# Fitting a minibinder to a DNA replication protein

This site on a DNA replication protein poses a problem of mixed chemistry. Leucine, phenylalanine and methionine side chains lie among histidines and amides, so a binder must cover greasy surface without stranding polar groups.

Target: MFSKKITDSDKFLDLPLSTQALYFHLNMHADDDGFVDSTKTIKRMIGASDGDLRILMEQAFILPFESGVIVIKDWRVHNYIPKDRYQKTIYTTEFNRLVLEENKSYTKCIQHGYAD

Starting binder: DEEKEEIIEILKMAFKALNSDDKEKLIKAAIDIIKLMAKMEFDEYLVEMMMKTAEKLPKESEDDIRIFLKVLIEFLKKNGKFFDFKEEEFEKQ

Predicted starting complex, target first:
């Protein structure tokens, strides 16, 4: 648990500053399950580039969905929402494709598209 | 109240820094915002990562520091929903 946080911090801090800024900005716009649906608009607000967004996807800080929605992979690692304030995401299709790993990171389940 | 006045002062200095060509002012404004967020009930992990990012700012380009400062301003504005703050009121100063 702690070793993953330390390793992910070093990996994150080595990203370009504009990429780091975009990550923080996406976190600010996420719902209580870590989903963001307006990544292009959010990116433009701070003057970040498509390259910044691509780096976050390539380094697996965010997980993209075909709908254009993204989720913050480590949302559950560093976010605590008191249960009396928690609002479940409206992106239930995407949410149902996620598995929570032991380290509290999200991972997309490839086979869930068949079940249901 | 006192917290509202502190937030307004810090945002005012941040916008003043954005309108300058002074890298030291940009860095100071960023650090001041992060310190204020640490005093408030912001996400502790996110604030810690922002502070670590801020430690490396002297090595970064002025343009990238401006992007980072803009994000910090928006973060404070959004999470300070207990206070009304209008950017145009300070830009005309």
């Amino acid at each position: 648990m702690f070793s993953k946080k330390i390793t992910d911090s070093d990996k994150f801090l080595d990203l370009p500053l504009s990429t780091q800024a975009l990550y923080f900005h996406l976190n600010m716009h996420a719902d209580d399950d870590g989903f963001v649906d307006s990544t292009k608009t959010i990116k433009r607000m701070i003057g970040a580039s498509d390259g910044d967004l691509r780096i976050l996807m390539e380094q697996a800080f965010i997980l993209p969905f075909e709908s254009g929605v993204i989720v913050i992979k480590d949302w559950r690692v560093h976010n605590y929402i008191p249960k009396d304030r928690y609002q479940k995401t409206i992106y239930t299709t995407e949410f149902n494709r996620l598995v929570l790993e032991e380290n509290k990171s999200y991972t997309k389940c490839i086979q869930h598209g068949y079940a249901d | 109240d006192e917290e509202k006045e502190e937030i307004i002062e810090i945002l005012k200095m941040a916008f003043k820094a954005l309108n300058s060509d002074d890298k030291e002012k940009l860095i100071k404004a960023a650090i001041d915002i992060i310190k204020l967020m640490a005093k408030m009930e912001f996400d502790e992990y996110l604030v810690e990562m922002m502070m670590k990012t801020a430690e490396k700012l002297p090595k970064e380009s002025e343009d990238d520091i401006r992007i980072f400062l803009k994000v910090l301003i928006e973060f404070l504005k959004k999470n300070g929903k207990f206070f009304d703050f209008k950017e145009e009121e300070f830009e005309k100063q």

The 93-residue minibinder begins with helices 3 and 4 against target L17, F24 and M28. Nothing here is measured: the structures are predicted, and each effect comes from comparing modelled interfaces. Each round alters the reference, the best design so far.

## Round 1: L57F, E74F

L57F with E74F is expected to hurt badly, so the starting design remains the reference. On helix 3, F57 meets target L17 as the leucine did. On helix 4, F74 keeps target H25 but trades M28 for H29. The rings may be too bulky, though neither is tested alone.

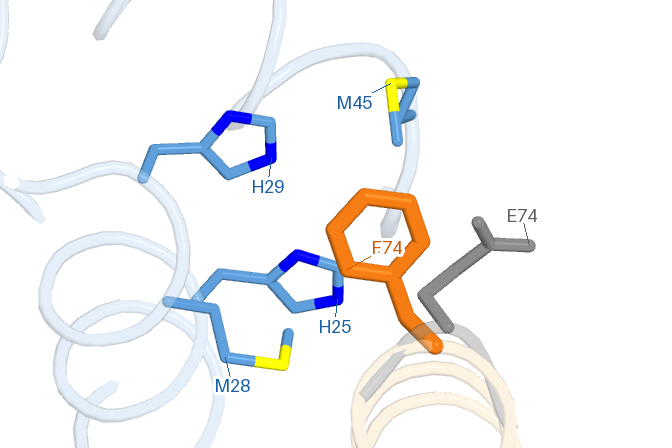
E74F near target H25, M28, H29 and M45, with the old side chain gray, the new one orange and target residues blue. The close-ups each come from a single predicted structure, whose polar contacts are dashed; the discussion ignores those that don't recur across predictions.

## Round 2: I7V, F42P, F75I

I7V, F42P and F75I give a better predicted binder, which becomes the reference. Binder positions 7 (helix 1) and 42 (a loop) have no lasting target contact before or after, and I75 on helix 4 inherits the phenylalanine's contact with target M28. Proline might stiffen the loop, but the contacts do not explain the gain.

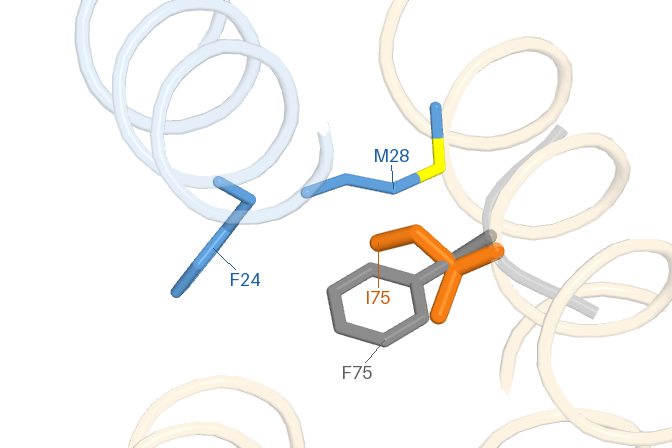
F75I beside target F24 and M28.

## Round 3: L46W, K56F, E60W

Combining L46W, K56F and E60W makes a much poorer predicted binder, and the swaps are dropped. The model cannot place it reliably. In the reference, helix 3 sets L46 against target F24 and N27 and hydrogen-bonds K56 to the target L13 backbone, while loop residue E60 touches target L17. Phenylalanine cannot make that bond, and the tryptophans may crowd the interface.

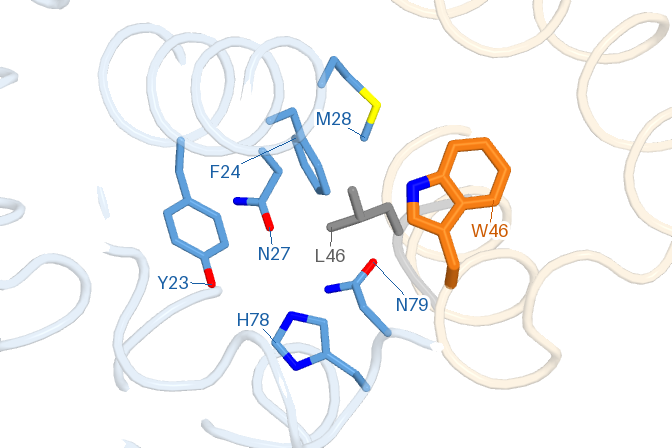
L46W among target Y23, F24, N27, M28, H78 and N79.

## Round 4: L46E, E74R

Together, L46E and E74R are expected to hurt, and neither is kept. R74 reaches target I46, where the glutamate had no persistent partner. E46 still lies against target F24 and N27, but a carboxylate beside an aromatic face probably costs more to bury than leucine.

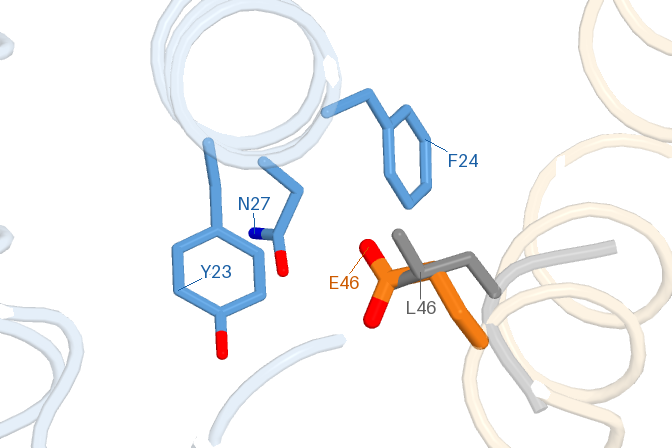
L46E beside target Y23, F24 and N27.

## Round 5: M50L, K52F, I67N

With M50L, K52F and I67N, predicted binding falls sharply and the reference stands. No dependable placement emerges. Binder M50 and K52 had rested on target F24 and L13, while I67 on helix 4 grazed target S18, I46 and G47. Replacing flexible helix 3 side chains with a branch and a ring may spoil the fit.

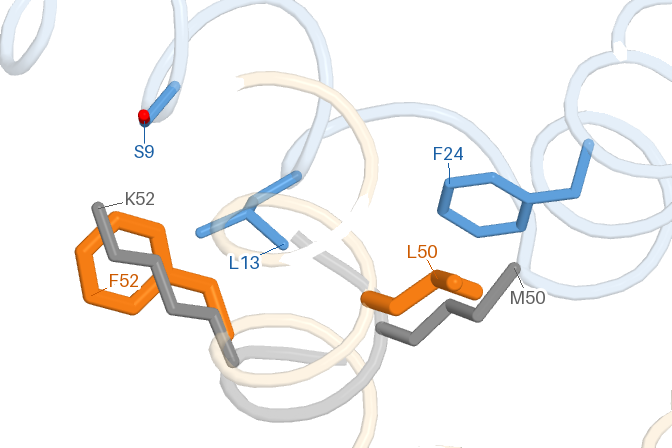
K52F and M50L with target S9, L13 and F24.

## Round 6: L46N, K52I, D64A

The L46N, K52I and D64A variant is a far poorer predicted binder and is set aside. Its position on the target is uncertain. All these swaps alter contacting residues: L46 at target F24 and N27, K52 at L13, and helix 4's D64 at L17. Shorter or more polar replacements plausibly leave that surface less well covered.

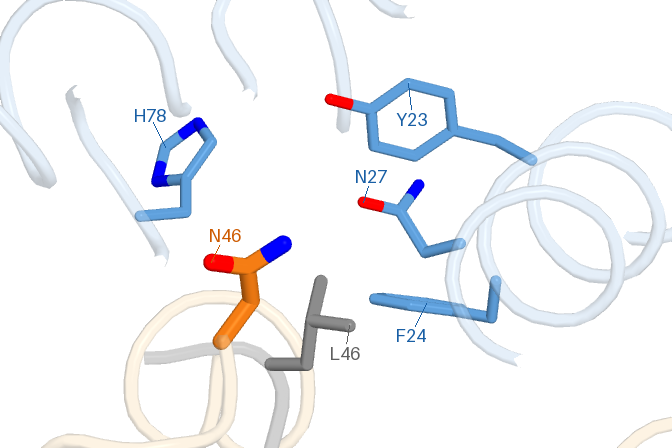
L46N near target Y23, F24, N27 and H78.

## Round 7: I65S, I67V

I65S plus I67V is expected to hurt greatly, so both isoleucines stay. The variant finds no convincing docking, although binder I65 only brushed target L17 and I67 only skimmed S18, I46 and G47. Such light contacts hardly explain the loss; these residues may instead support helix 4.

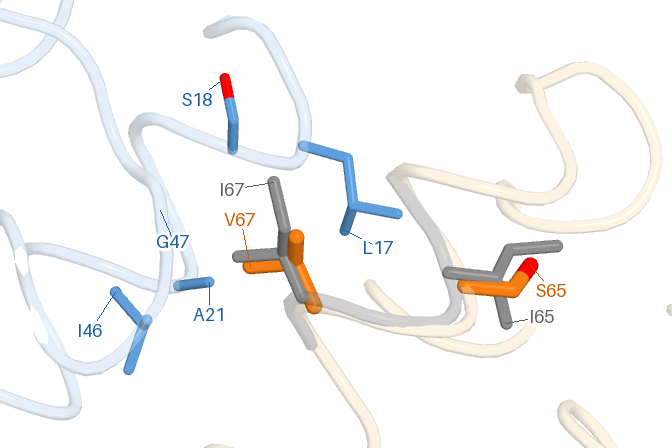
I67V and I65S, laid onto the earlier design's pose, near target L17, S18, A21, I46 and G47.

## Round 8: L57M, F68M

L57M and F68M leave predicted binding essentially unchanged, and the reference holds. M57 loosens its contact with target L17, while M68 on helix 4 keeps L17 and A21 but loses F24. New contacts may compensate: binder D43, M49 and F82 reach target H78, Y23 and M28, respectively.

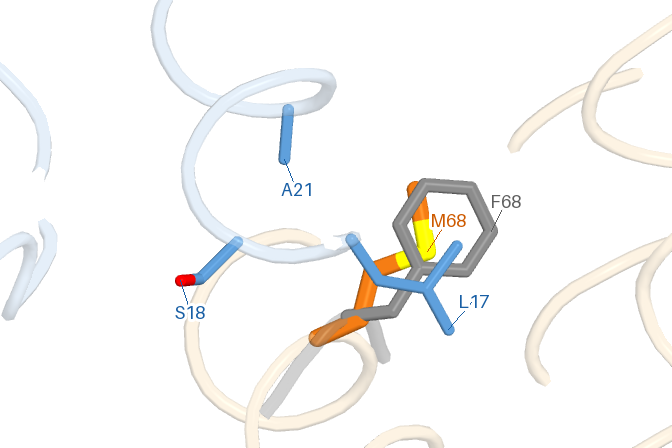
F68M with target L17, S18 and A21, the old binder laid onto the new pose.

## Round 9: Y45H, M50D

A much poorer predicted binder results from Y45H and M50D, and both are discarded. The model settles on no trustworthy arrangement. On helix 3, Y45 had leaned against target K5 and H78, and M50 against F24. Histidine offers a smaller ring, and aspartate puts charge where a nonpolar chain was.

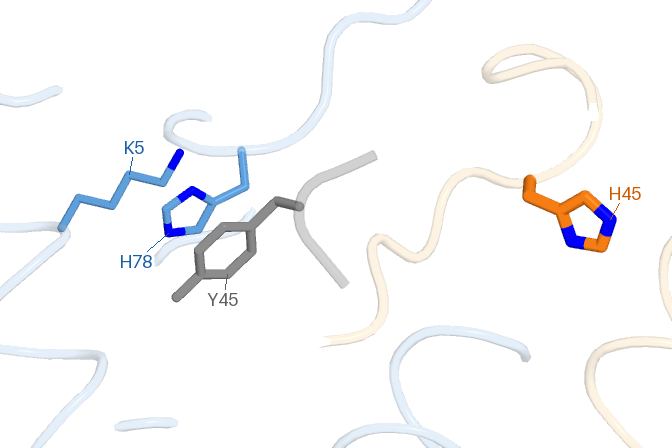
Y45H, laid onto the earlier design's pose, beside target K5 and H78.

## Round 10: L46K, E48R

L46K and E48R are expected to hurt severely and go no further. K46 hydrogen-bonds to target N27 and N79 but gives up F24. R48 on helix 3 just reaches target K5, a like charge, where glutamate made no regular contact. Binder D43 and N79 pick up target H78 and M28, but the additions apparently cannot offset the cost.

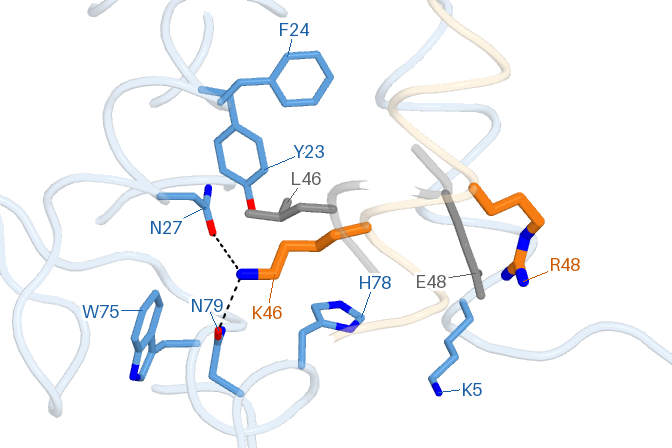
L46K and E48R with target K5, Y23, F24, N27, W75, H78 and N79.

## Round 11: E48L, T53D

Pairing E48L with T53D yields a far poorer predicted binder, which is not retained. Its binding mode is unresolved. Binder E48 had no stable target partner, whereas T53 on helix 3 hydrogen-bonded to target Q20. Aspartate may disrupt that bond and bring charge too near hydrophobic surface.

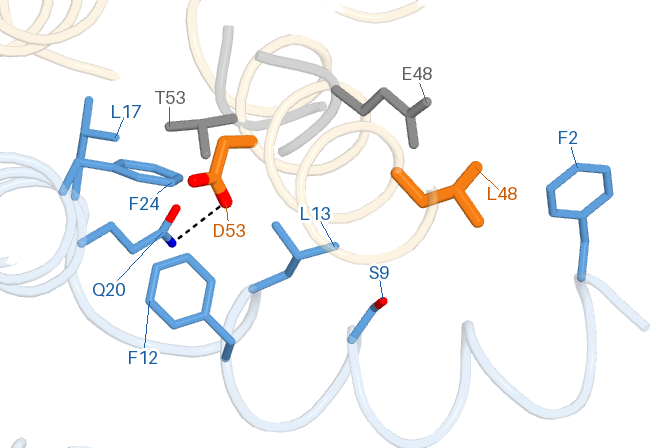
T53D and E48L with target F2, S9, F12, L13, L17, Q20 and F24.

## Round 12: L46E, F68Y, I75L

L46E, F68Y and I75L are expected to do considerable harm, leaving the reference in place. The modelled complex is unreliable. Beyond charging position 46 again, the swaps add a hydroxyl where F68 met target L17, A21 and F24, and move the branch of the side chain touching target M28. Any of these could contribute.

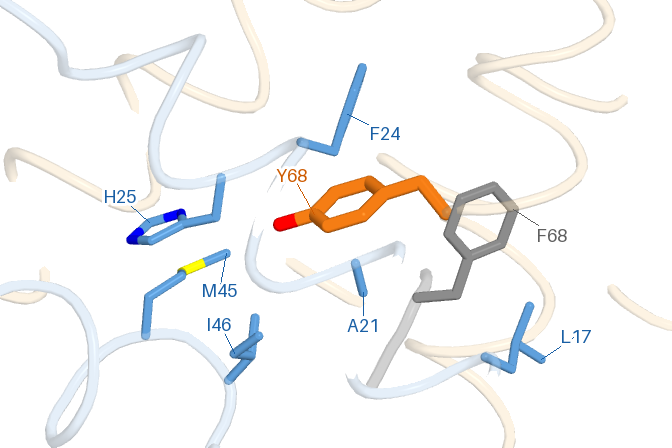
F68Y amid target L17, A21, F24, H25, M45 and I46.

## Round 13: L46M, M50L, I75V

The L46M, M50L and I75V design is a much poorer predicted binder and is passed over. Every partner survives: target F24 and N27 for M46, F24 for L50, and M28 for V75. The contacts offer no explanation, which suggests that exact shape matters as well as hydrophobicity.

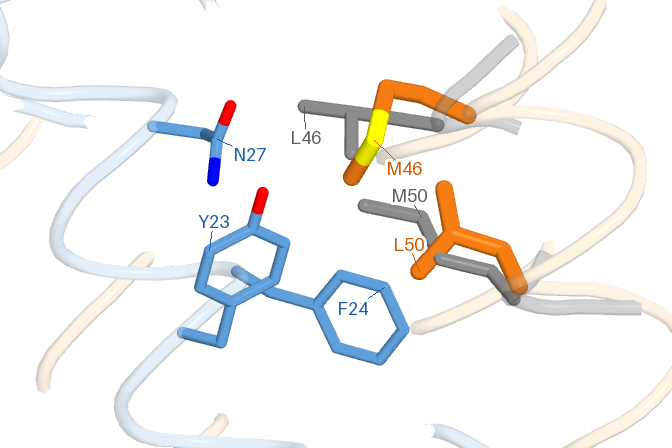
L46M and M50L beside target Y23, F24 and N27.

## Round 14: D43N, K70R

D43N and K70R are expected to help, and both enter the reference. Neither original residue held a consistent target contact. Loop residue N43 now hydrogen-bonds to the target H78 backbone and to target N79, perhaps because an amide can donate as well as accept. R70 on helix 4 grazes target I46, while binder V71 and E74 gain target G47 and M45. The swaps' separate contributions are unknown.

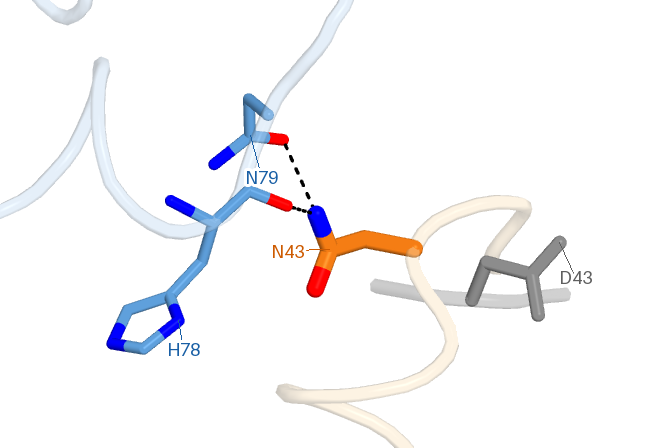
D43N with target H78 and N79, the old binder laid onto the new pose.

## Round 15: L46Q, M49L, D64S

Predicted binding is far poorer with L46Q, M49L and D64S, so none is adopted. Q46 hydrogen-bonds to target N27 but leaves F24. L49 keeps target F12 and exchanges Y23 for S9 and F24, while S64 sits more firmly on L17. The binder shifts: its F68 and V71 gain target F24, but M37 loses F24 and M28, and K52 its bond to S9. The rearrangement may cost more than it recovers.

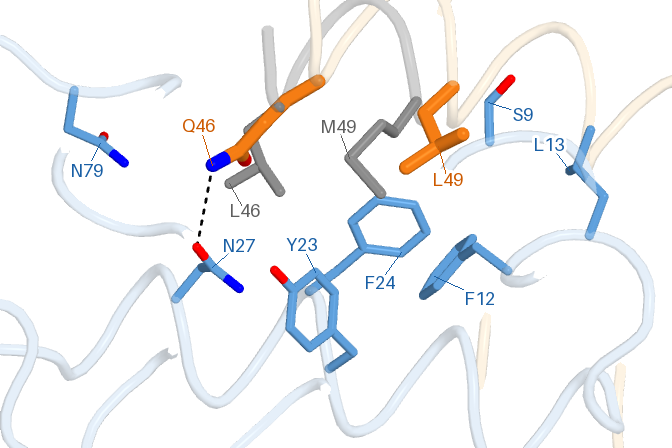
M49L and L46Q with target S9, F12, L13, Y23, F24, N27 and N79.

## Round 16: E5R, K56R

E5R with K56R is expected to hurt, and the reference is unchanged. Position 5 on helix 1 stays off the interface. R56 preserves lysine's contacts with target L13 and adds a salt bridge to target D14. Binder M49 and F68 gain target F24 as M37 loses it, and the bonds from N43 to the H78 backbone and K52 to S9 disappear, possibly outweighing the bridge.

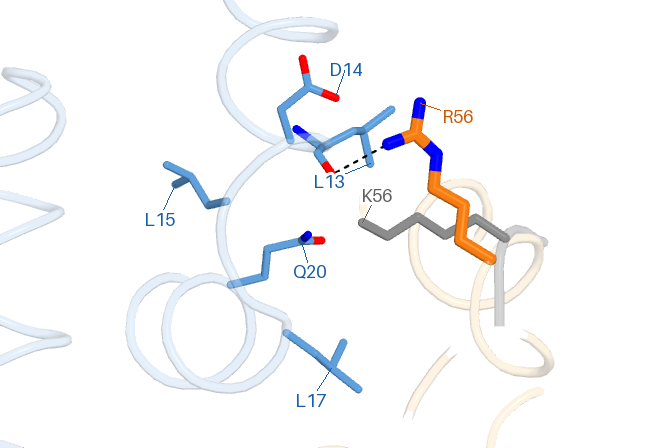
K56R near target L13, D14, L15, L17 and Q20.

## The final design

The best design comes from round 14 and carries I7V, F42P, D43N, K70R and F75I. It is a far better predicted binder than the start, with a confidently modelled interface.

Final binder: DEEKEEVIEILKMAFKALNSDDKEKLIKAAIDIIKLMAKMEPNEYLVEMMMKTAEKLPKESEDDIRIFLRVLIEILKKNGKFFDFKEEEFEKQ

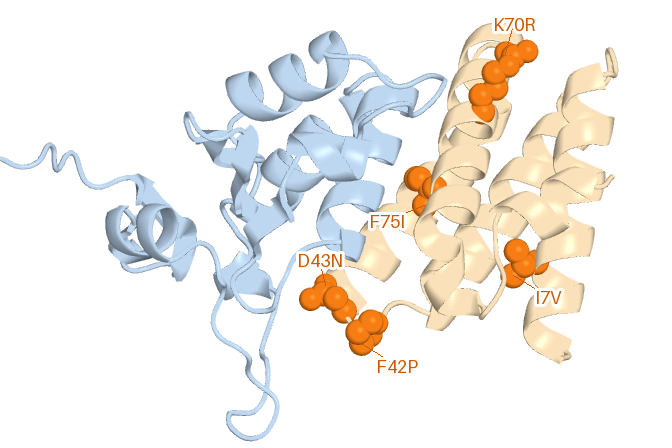
The final complex, with the target pale blue, the binder pale orange and side chains that differ from the start as orange spheres.

## What this target wants

The predictions favor a closely fitted nonpolar center. Binder M37, L46 and M50 cover target F24, M49 meets F12 and Y23, L57 and F68 cover L17, and V71 and I75 meet A21. Methionines at 57 and 68 are tolerated together.

Around that center, they favor Y45 against target H78 and hydrogen-bonding side chains: N43 to the target H78 backbone and N79, K52 to S9, T53 to Q20, and K56 to the L13 backbone.

They disfavor variants that put charge into the center, add bulky rings at its edges, or trim binder I65 and I67. Every variant replacing L46 or M50 fares worse, even with conservative swaps, though always alongside other changes. In these models, a new hydrogen bond or salt bridge is a poor trade when existing contacts are lost.